The target is a phosphatase from Thalassospira.

Target sequence: MRKALYFDIDGVLNDSKHPSLHDIADIKELSPGNYVLVKILNMFRQFVVRHGLDLVVVSSWCTRHTVGDIADFLGVSITGKADYTGGGLSRGDAVSLHAAQNGYDTYAIVDDAGSKCYRHLNRLVAPCGAQGLSERDLKSLERILSAQDFMQKRY

Starting minibinder sequence: LNPNVPPEDVIEAVAEYVAIVQANPGDEKLSFFVLNGDYEFKVTLKGLEISEWDDDEGFVPIKSVELSVEKAKKLLREFFEEALAKQ

Here is the predicted structure of the unmutated complex.
């Protein structure tokens, strides 16, 4: 059974600052202001491969870029998006809907937005957005993804 | 502690998980946990267990109460008061 990771980009794969604050070798930029930190991206890609995860993007980047463009830029496969940008849905509602529609019983969410956007805290890792994703956050995601065989499938 | 997951939201989630576990006593493997900073708040049939991350040992239990919404809320309020006072 495939496991899913729902991920934001700003504050997860970057530090939510300005790309000009970084050396050019430390970042990749898809479009002005839409960047990732190379070190974080490498760590994220290794984690995704190691755990065989389906990736689903939950990001404002989707207002200007296709899932395919984002996937090519990040160098990962992305199964789809949880679309909250059409209005009427919180990010958490969009994730819950997408997971139900695609039969994901085991999934985690990584988004620095925290409990403001997500009610199901048993699936959430909220990085420090000013730093982006850490090794500690990845261990927390691993714990969530490993524990969901029986307990969190219904909730 | 993560400021984007404030104590009141953890308390509300844990209370909901206690109620779910109480309603499903036949599901002996049923468990929920919330991760916030270095802490884990885990709910099982045994109740609420709060653990703290240790780099060598992983999550180490530091506090627990039996499976009760009111006792879990009380423990969490006391825990967060203490934890925030140290920050």
């Amino acid at each position: 059974m495939r496991k899913a990771l729902y991920f934001d980009i700003d504050g997860v794969l970057n530090d939510s600052k300005h790309p000009s604050l970084h050396d050019i070798a430390d970042i990749k930029e898809l479009s002005p202001g839409n960047y990732v930190l190379v070190k974080i991206l490498n760590m994220f890609r290794q984690f995704v491969v190691r755990h065989g995860l389906d990736l689903v993007v939950v990001s404002s980047w989707c207002t200007r870029h296709t899932v395919g463009d984002i996937a090519d830029f990040l160098g990962v496969s992305i199964t789809g998006k949880a679309d909250y940008t059409g209005g009427g849905l919180s990010r958490g509602d969009a994730v819950s809907l997408h997971a139900a529609q695609n039969g994901y019983d085991t999934y985690a969410i990584v988004d620095d937005a925290g409990s403001k956007c997500y009610r199901h805290l048993n699936r959430l890792v909220a990085p420090c957005g000013a730093q982006g994703l850490s090794e500690r956050d990845l261990k927390s995601l691993e714990r969530i993804l490993s524990a969901q065989d029986f307990m969190q499938k219904r909730y | 502690l993560n400021p984007n997951v404030p104590p009141e939201d953890v308390i509300e989630a844990v209370a909901e998980y206690v109620a779910i576990v109480q309603a499903n006593p036949g599901d002996e493997k049923l468990s929920f946990f919330v991760l916030n900073g270095d802490y884990e708040f885990k709910v099982t049939l045994k109740g609420l267990e709060i653990s703290e991350w240790d780099d060598d040992e992983g999550f180490v239990p530091i506090k627990s109460v039996e499976l009760s919404v009111e006792k879990a809320k009380k423990l969490l309020r006391e825990f967060f008061e203490e934890a925030l006072a140290k920050q």

No experiment stands behind what follows: the structures and binding outcomes alike are computed predictions.

## Step 1: Ala13Ser

Within the binder, Ala13Ser makes no appreciable difference to predicted affinity. Either small side chain, in the first helix, rests against the target's Leu121, and the added hydroxyl finds no partner on the target. Binder Glu12 gains a salt bridge to target Arg119 without evident benefit. The starting design remains the current lead.

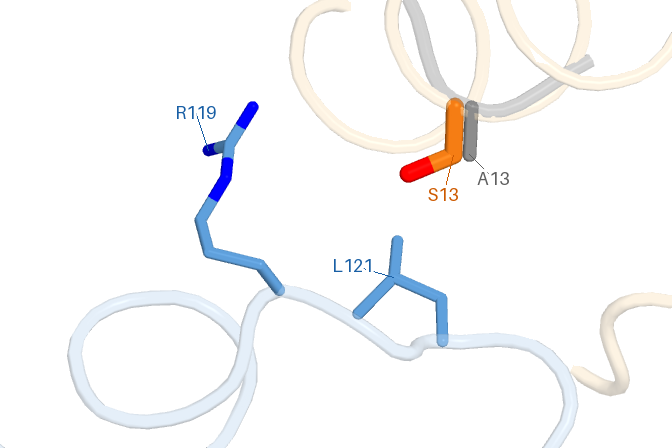
Ala13Ser near target Arg119 and Leu121, with the old side chain gray, the new one orange and target residues blue. Throughout, dashed lines are the polar contacts of just the one model drawn; the text follows the consensus of the predictions, so the two can differ.

## Step 2: Leu30Thr

The Leu30Thr variant should bind more tightly than the current lead. In this binder loop, leucine lies against the target's Met151 and Tyr155, while the shorter threonine reaches only Met151. Binder Glu16 and Tyr17 now meet Tyr155, Glu16 with a hydrogen bond, so the benefit may be indirect. This variant becomes the current lead.

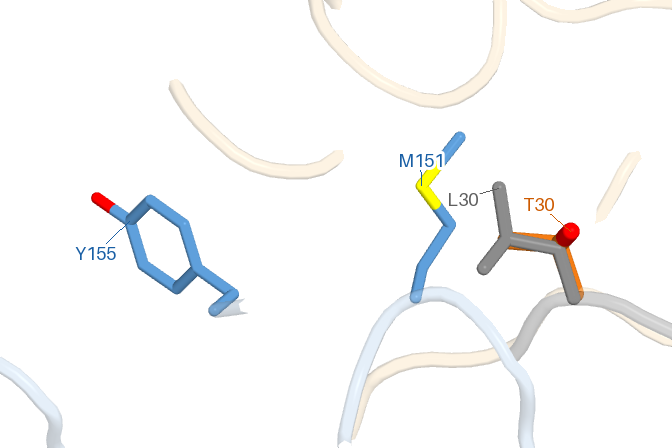
Leu30Thr beside target Met151 and Tyr155.

## Step 3: Asp9Trp

Per the model, binding falls sharply after Asp9Trp. Asp9, in the binder's first helix, sits against the target's Ser115 and hydrogen-bonds to it. With tryptophan, the binder cannot be placed reliably. A bulky indole probably suits this close polar contact poorly, and the substitution is dropped.

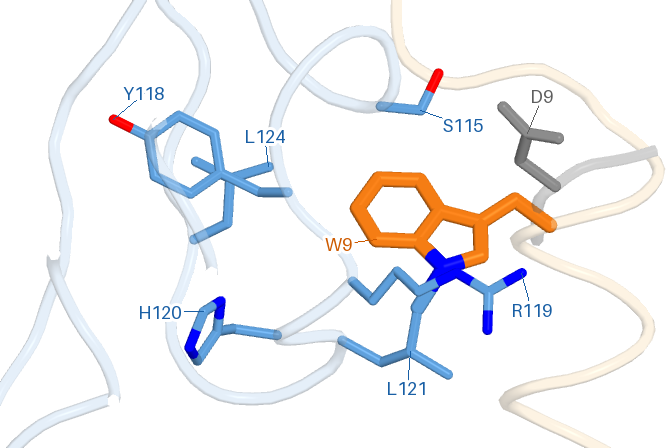
Asp9Trp with target Ser115, Leu121 and neighboring residues.

## Step 4: Ser31Arg + Glu57Gly

Grafting Ser31Arg + Glu57Gly onto the current lead improves its predicted grip. Binder loop residue 31 trades a hydrogen bond to the target's Asp149 for contact with Ala147, a small nonpolar residue that could suit arginine's aliphatic stem. Position 57, in the fourth strand, makes no lasting target contact either way.

Elsewhere, binder Tyr17 gains a hydrogen bond to the backbone of target Leu121, and binder Lys29 and Phe59 meet target Phe150 and Lys139, respectively. The Tyr155 contacts gained in step 2 disappear. Neither substitution can be credited alone, and both are carried forward.

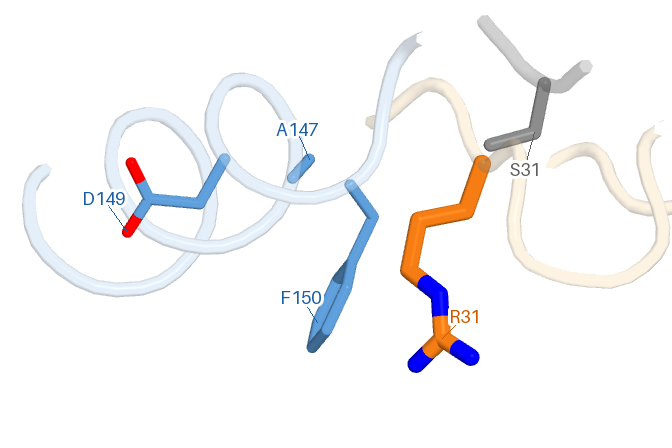
Ser31Arg near target Ala147, Asp149 and Phe150.

## Step 5: Trp53Tyr

Trp53Tyr greatly decreases the binder's predicted affinity. Both rings, on the third strand, lie against the target's Arg136 and Lys139. With tyrosine, however, binder Phe59 loses Lys139, and binder Lys42 comes near the similarly charged target Arg143. The broader indole may cover these long basic side chains better and support its neighbors. Trp53 stays.

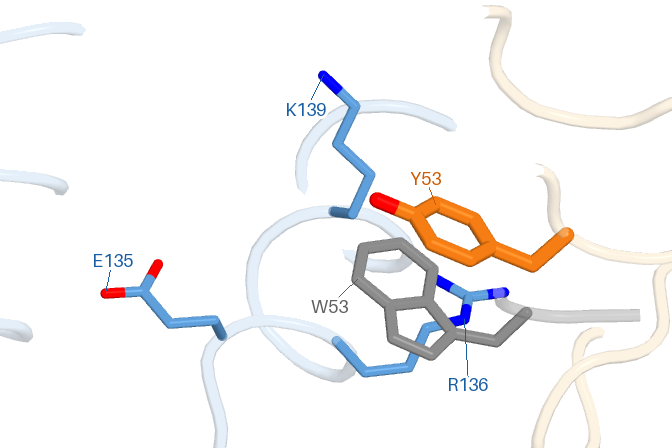
Trp53Tyr with target Glu135, Arg136 and Lys139.

## Step 6: Leu35Phe

The Leu35Phe variant is expected to bind more tightly than the current lead. This residue of the binder's first strand keeps the same partners, Ser140 and Ile144 on a target helix, while binder Phe32 loses target Met151. No new contact explains the gain, though the larger ring may fill the space more completely. Phe35 is carried forward.

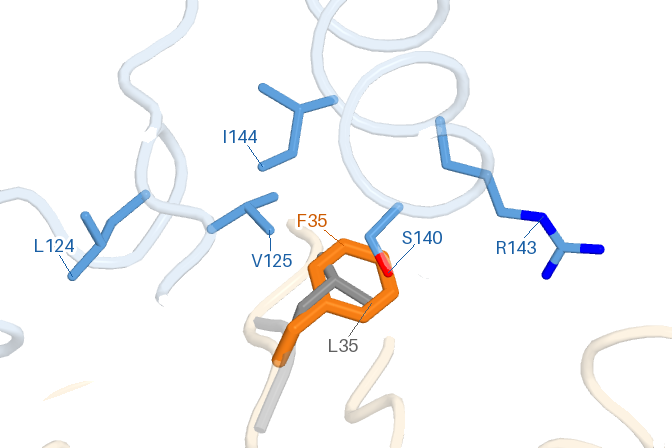
Leu35Phe among target Leu124, Val125, Ser140, Arg143 and Ile144.

## Step 7: Ile20Phe + Phe59Gln

Modelled binding moves downward after Ile20Phe + Phe59Gln. In the binder's first helix, Phe20 extends beyond the target's Tyr155 to Met151 and Lys153. In the fourth strand, Gln59 exchanges a ring lying against target Lys139 and Arg143 for a hydrogen bond to Arg143. Binder Gly37 also loses its backbone hydrogen bond to target Arg136.

Losses along this basic helix may outweigh the additions around Tyr155, but the two substitutions are not separated. Neither is kept.

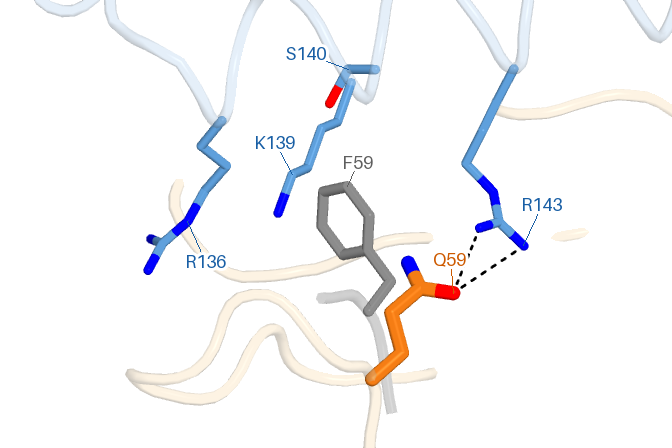
Phe59Gln facing target Arg136, Lys139, Ser140 and Arg143.

## Step 8: Asp27Gln

Introducing Asp27Gln leaves the predicted grip about the same. Asp27, in a binder loop, only grazes the target's Gln152 and Lys153, whereas glutamine settles against Gln152. Neither the charge nor the closer contact seems to matter much here, and Asp27 is retained.

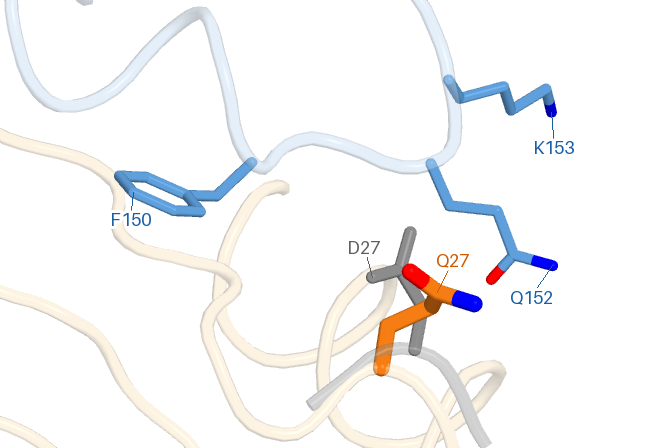
Asp27Gln near target Phe150, Gln152 and Lys153.

## Step 9: Asn4Arg

Asn4Arg does not noticeably alter the binder's computed affinity. Both versions of this loop residue hydrogen-bond to the backbone of the target's Asp112 and use their own backbone to bond with Ser115. That reliance on main-chain atoms may explain why such different side chains serve equally. The current lead keeps Asn4.

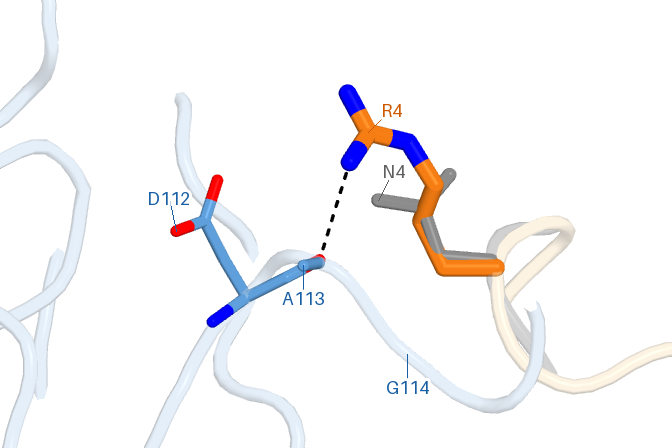
Asn4Arg beside target Asp112, Ala113 and Gly114.

## Step 10: Thr30Leu

The Thr30Leu variant should bind about as well as the current lead. Binder Thr30 by now only brushes the target's Met151 and Tyr155, and restoring leucine brings fuller contact with both. Threonine's advantage in step 2 therefore seems to depend on context, consistent with the loss of the accompanying Tyr155 contacts in step 4. Thr30 stays.

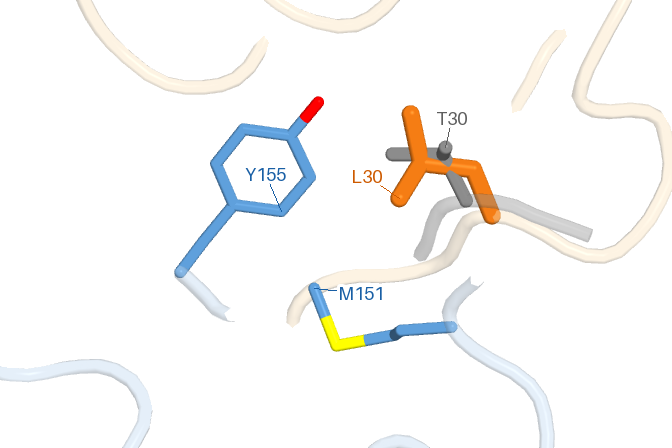
Thr30Leu beside target Met151 and Tyr155.

## Step 11: Phe59Tyr

Per the model, binding moves neither up nor down after Phe59Tyr. The binder's ring still lies against target Lys139 and Arg143, and tyrosine adds a hydrogen bond to Ser140. Such a bond may merely repay the cost of stripping water from its partners. Phe59 is retained.

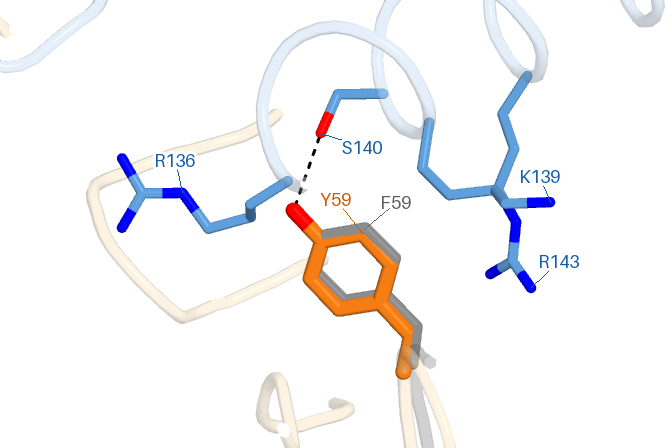
Phe59Tyr facing target Arg136, Lys139, Ser140 and Arg143.

## Step 12: Asn24Leu + Trp53Met

Grafting Asn24Leu + Trp53Met onto the current lead loosens its predicted grip. Binder loop residue 24 swaps a glancing contact with the target's Tyr155 for a nonpolar one with Met151. Met53 still meets target Arg136 and Lys139, and a backbone hydrogen bond to Arg136 is lost at binder Gly37 while others form at Met53 and Asp54.

As in step 5, binder Phe59 loses Lys139 and binder Lys42 approaches target Arg143. The repetition suggests that removing the indole contributes, although Leu24 may share responsibility. Both substitutions are dropped.

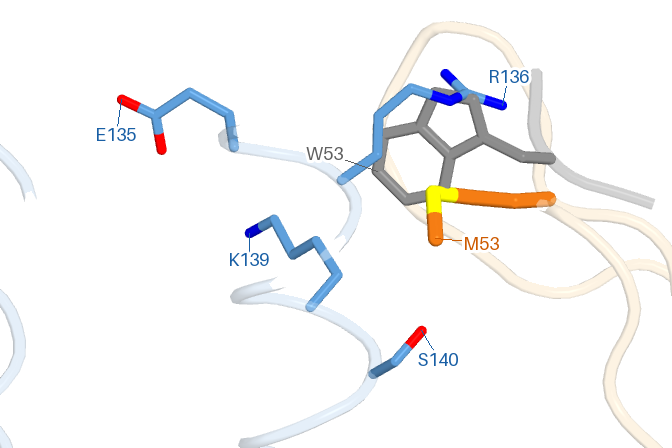
Trp53Met with target Glu135, Arg136, Lys139 and Ser140.

## Step 13: Asp54Ser

Asp54Ser leaves the binder's predicted affinity essentially unchanged. Although it adjoins Trp53 in the third strand, this position makes no persistent target contact with either side chain, which probably explains the tolerance. Asp54 stays.

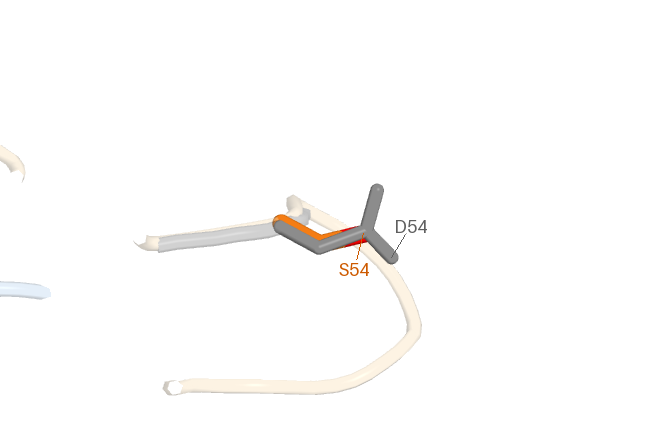
Asp54Ser, with no target residue close enough to be drawn.

## Step 14: Arg31Phe

The Arg31Phe variant is expected to bind about as well as the current lead. Phenylalanine preserves the binder's contact with target Ala147 and also reaches Phe150. Arginine's charge thus appears dispensable, while extra aromatic contact brings no evident gain. Arg31 is retained.

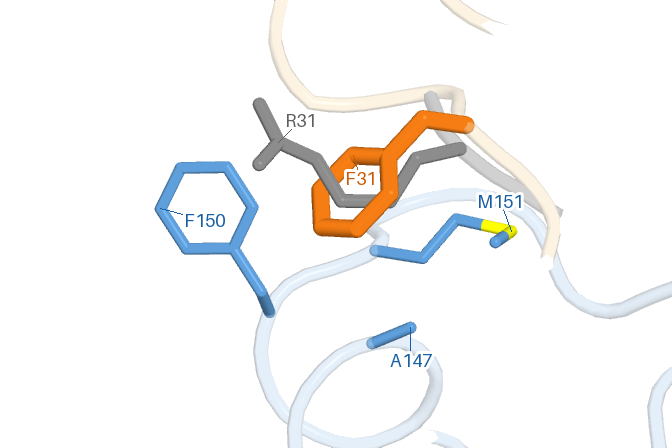
Arg31Phe near target Ala147, Phe150 and Met151.

## Step 15: Asn2Asp + Gly37Glu

Predicted binding drops steeply after Asn2Asp + Gly37Glu. In the current lead, these binder loop residues both form hydrogen bonds: Asn2 to the backbone of target Ala126, and Gly37 through its own backbone to target Arg136. The variant yields no trustworthy bound arrangement. Aspartate lacks asparagine's side-chain donor, and glutamate may crowd or distort a loop suited to glycine. Either could be responsible, and neither is kept.

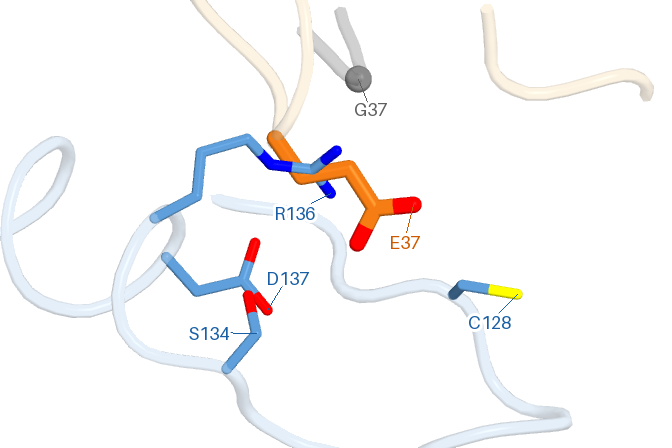
Gly37Glu laid onto the earlier design's pose, near target Cys128, Ser134, Arg136 and Asp137.

## The resulting design

The best design overall is that of step 6, carrying Leu30Thr + Ser31Arg + Leu35Phe + Glu57Gly. It is predicted to bind far better than the starting design, with a confidently modelled interface.

Final sequence: LNPNVPPEDVIEAVAEYVAIVQANPGDEKTRFFVFNGDYEFKVTLKGLEISEWDDDGGFVPIKSVELSVEKAKKLLREFFEEALAKQ

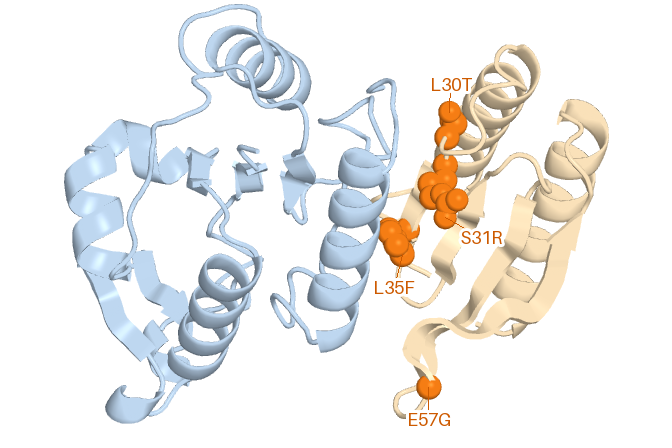
The whole final complex, with the target pale blue, the binder pale orange and side chains that differ from the start as orange spheres.

## What this target wants

Along the target helix bearing Arg136, Lys139, Arg143 and Ile144, the predictions favor aromatic binder side chains: tryptophan at 53, phenylalanine at 35, and phenylalanine or tyrosine at 59. Binder Phe33 also lies against this helix, and Asp38 and Glu40 form salt bridges to Arg136 and Arg143, though these positions are untested.

At the target's loops, the modelled interface uses polar groups from binder Asn2, Asp9 and Tyr17, the backbone of position 4, and a small residue at 13 against Leu121. Binder positions 4, 27, 30, 31 and 54 tolerate the alternatives tried on the later designs.

The predictions argue against shrinking binder Trp53, putting a bulky ring at 9, combining Phe20 with Gln59, or making Asn2 and Gly37 acidic together. They give no reason to add contacts for their own sake, since several variants gain them without any predicted improvement.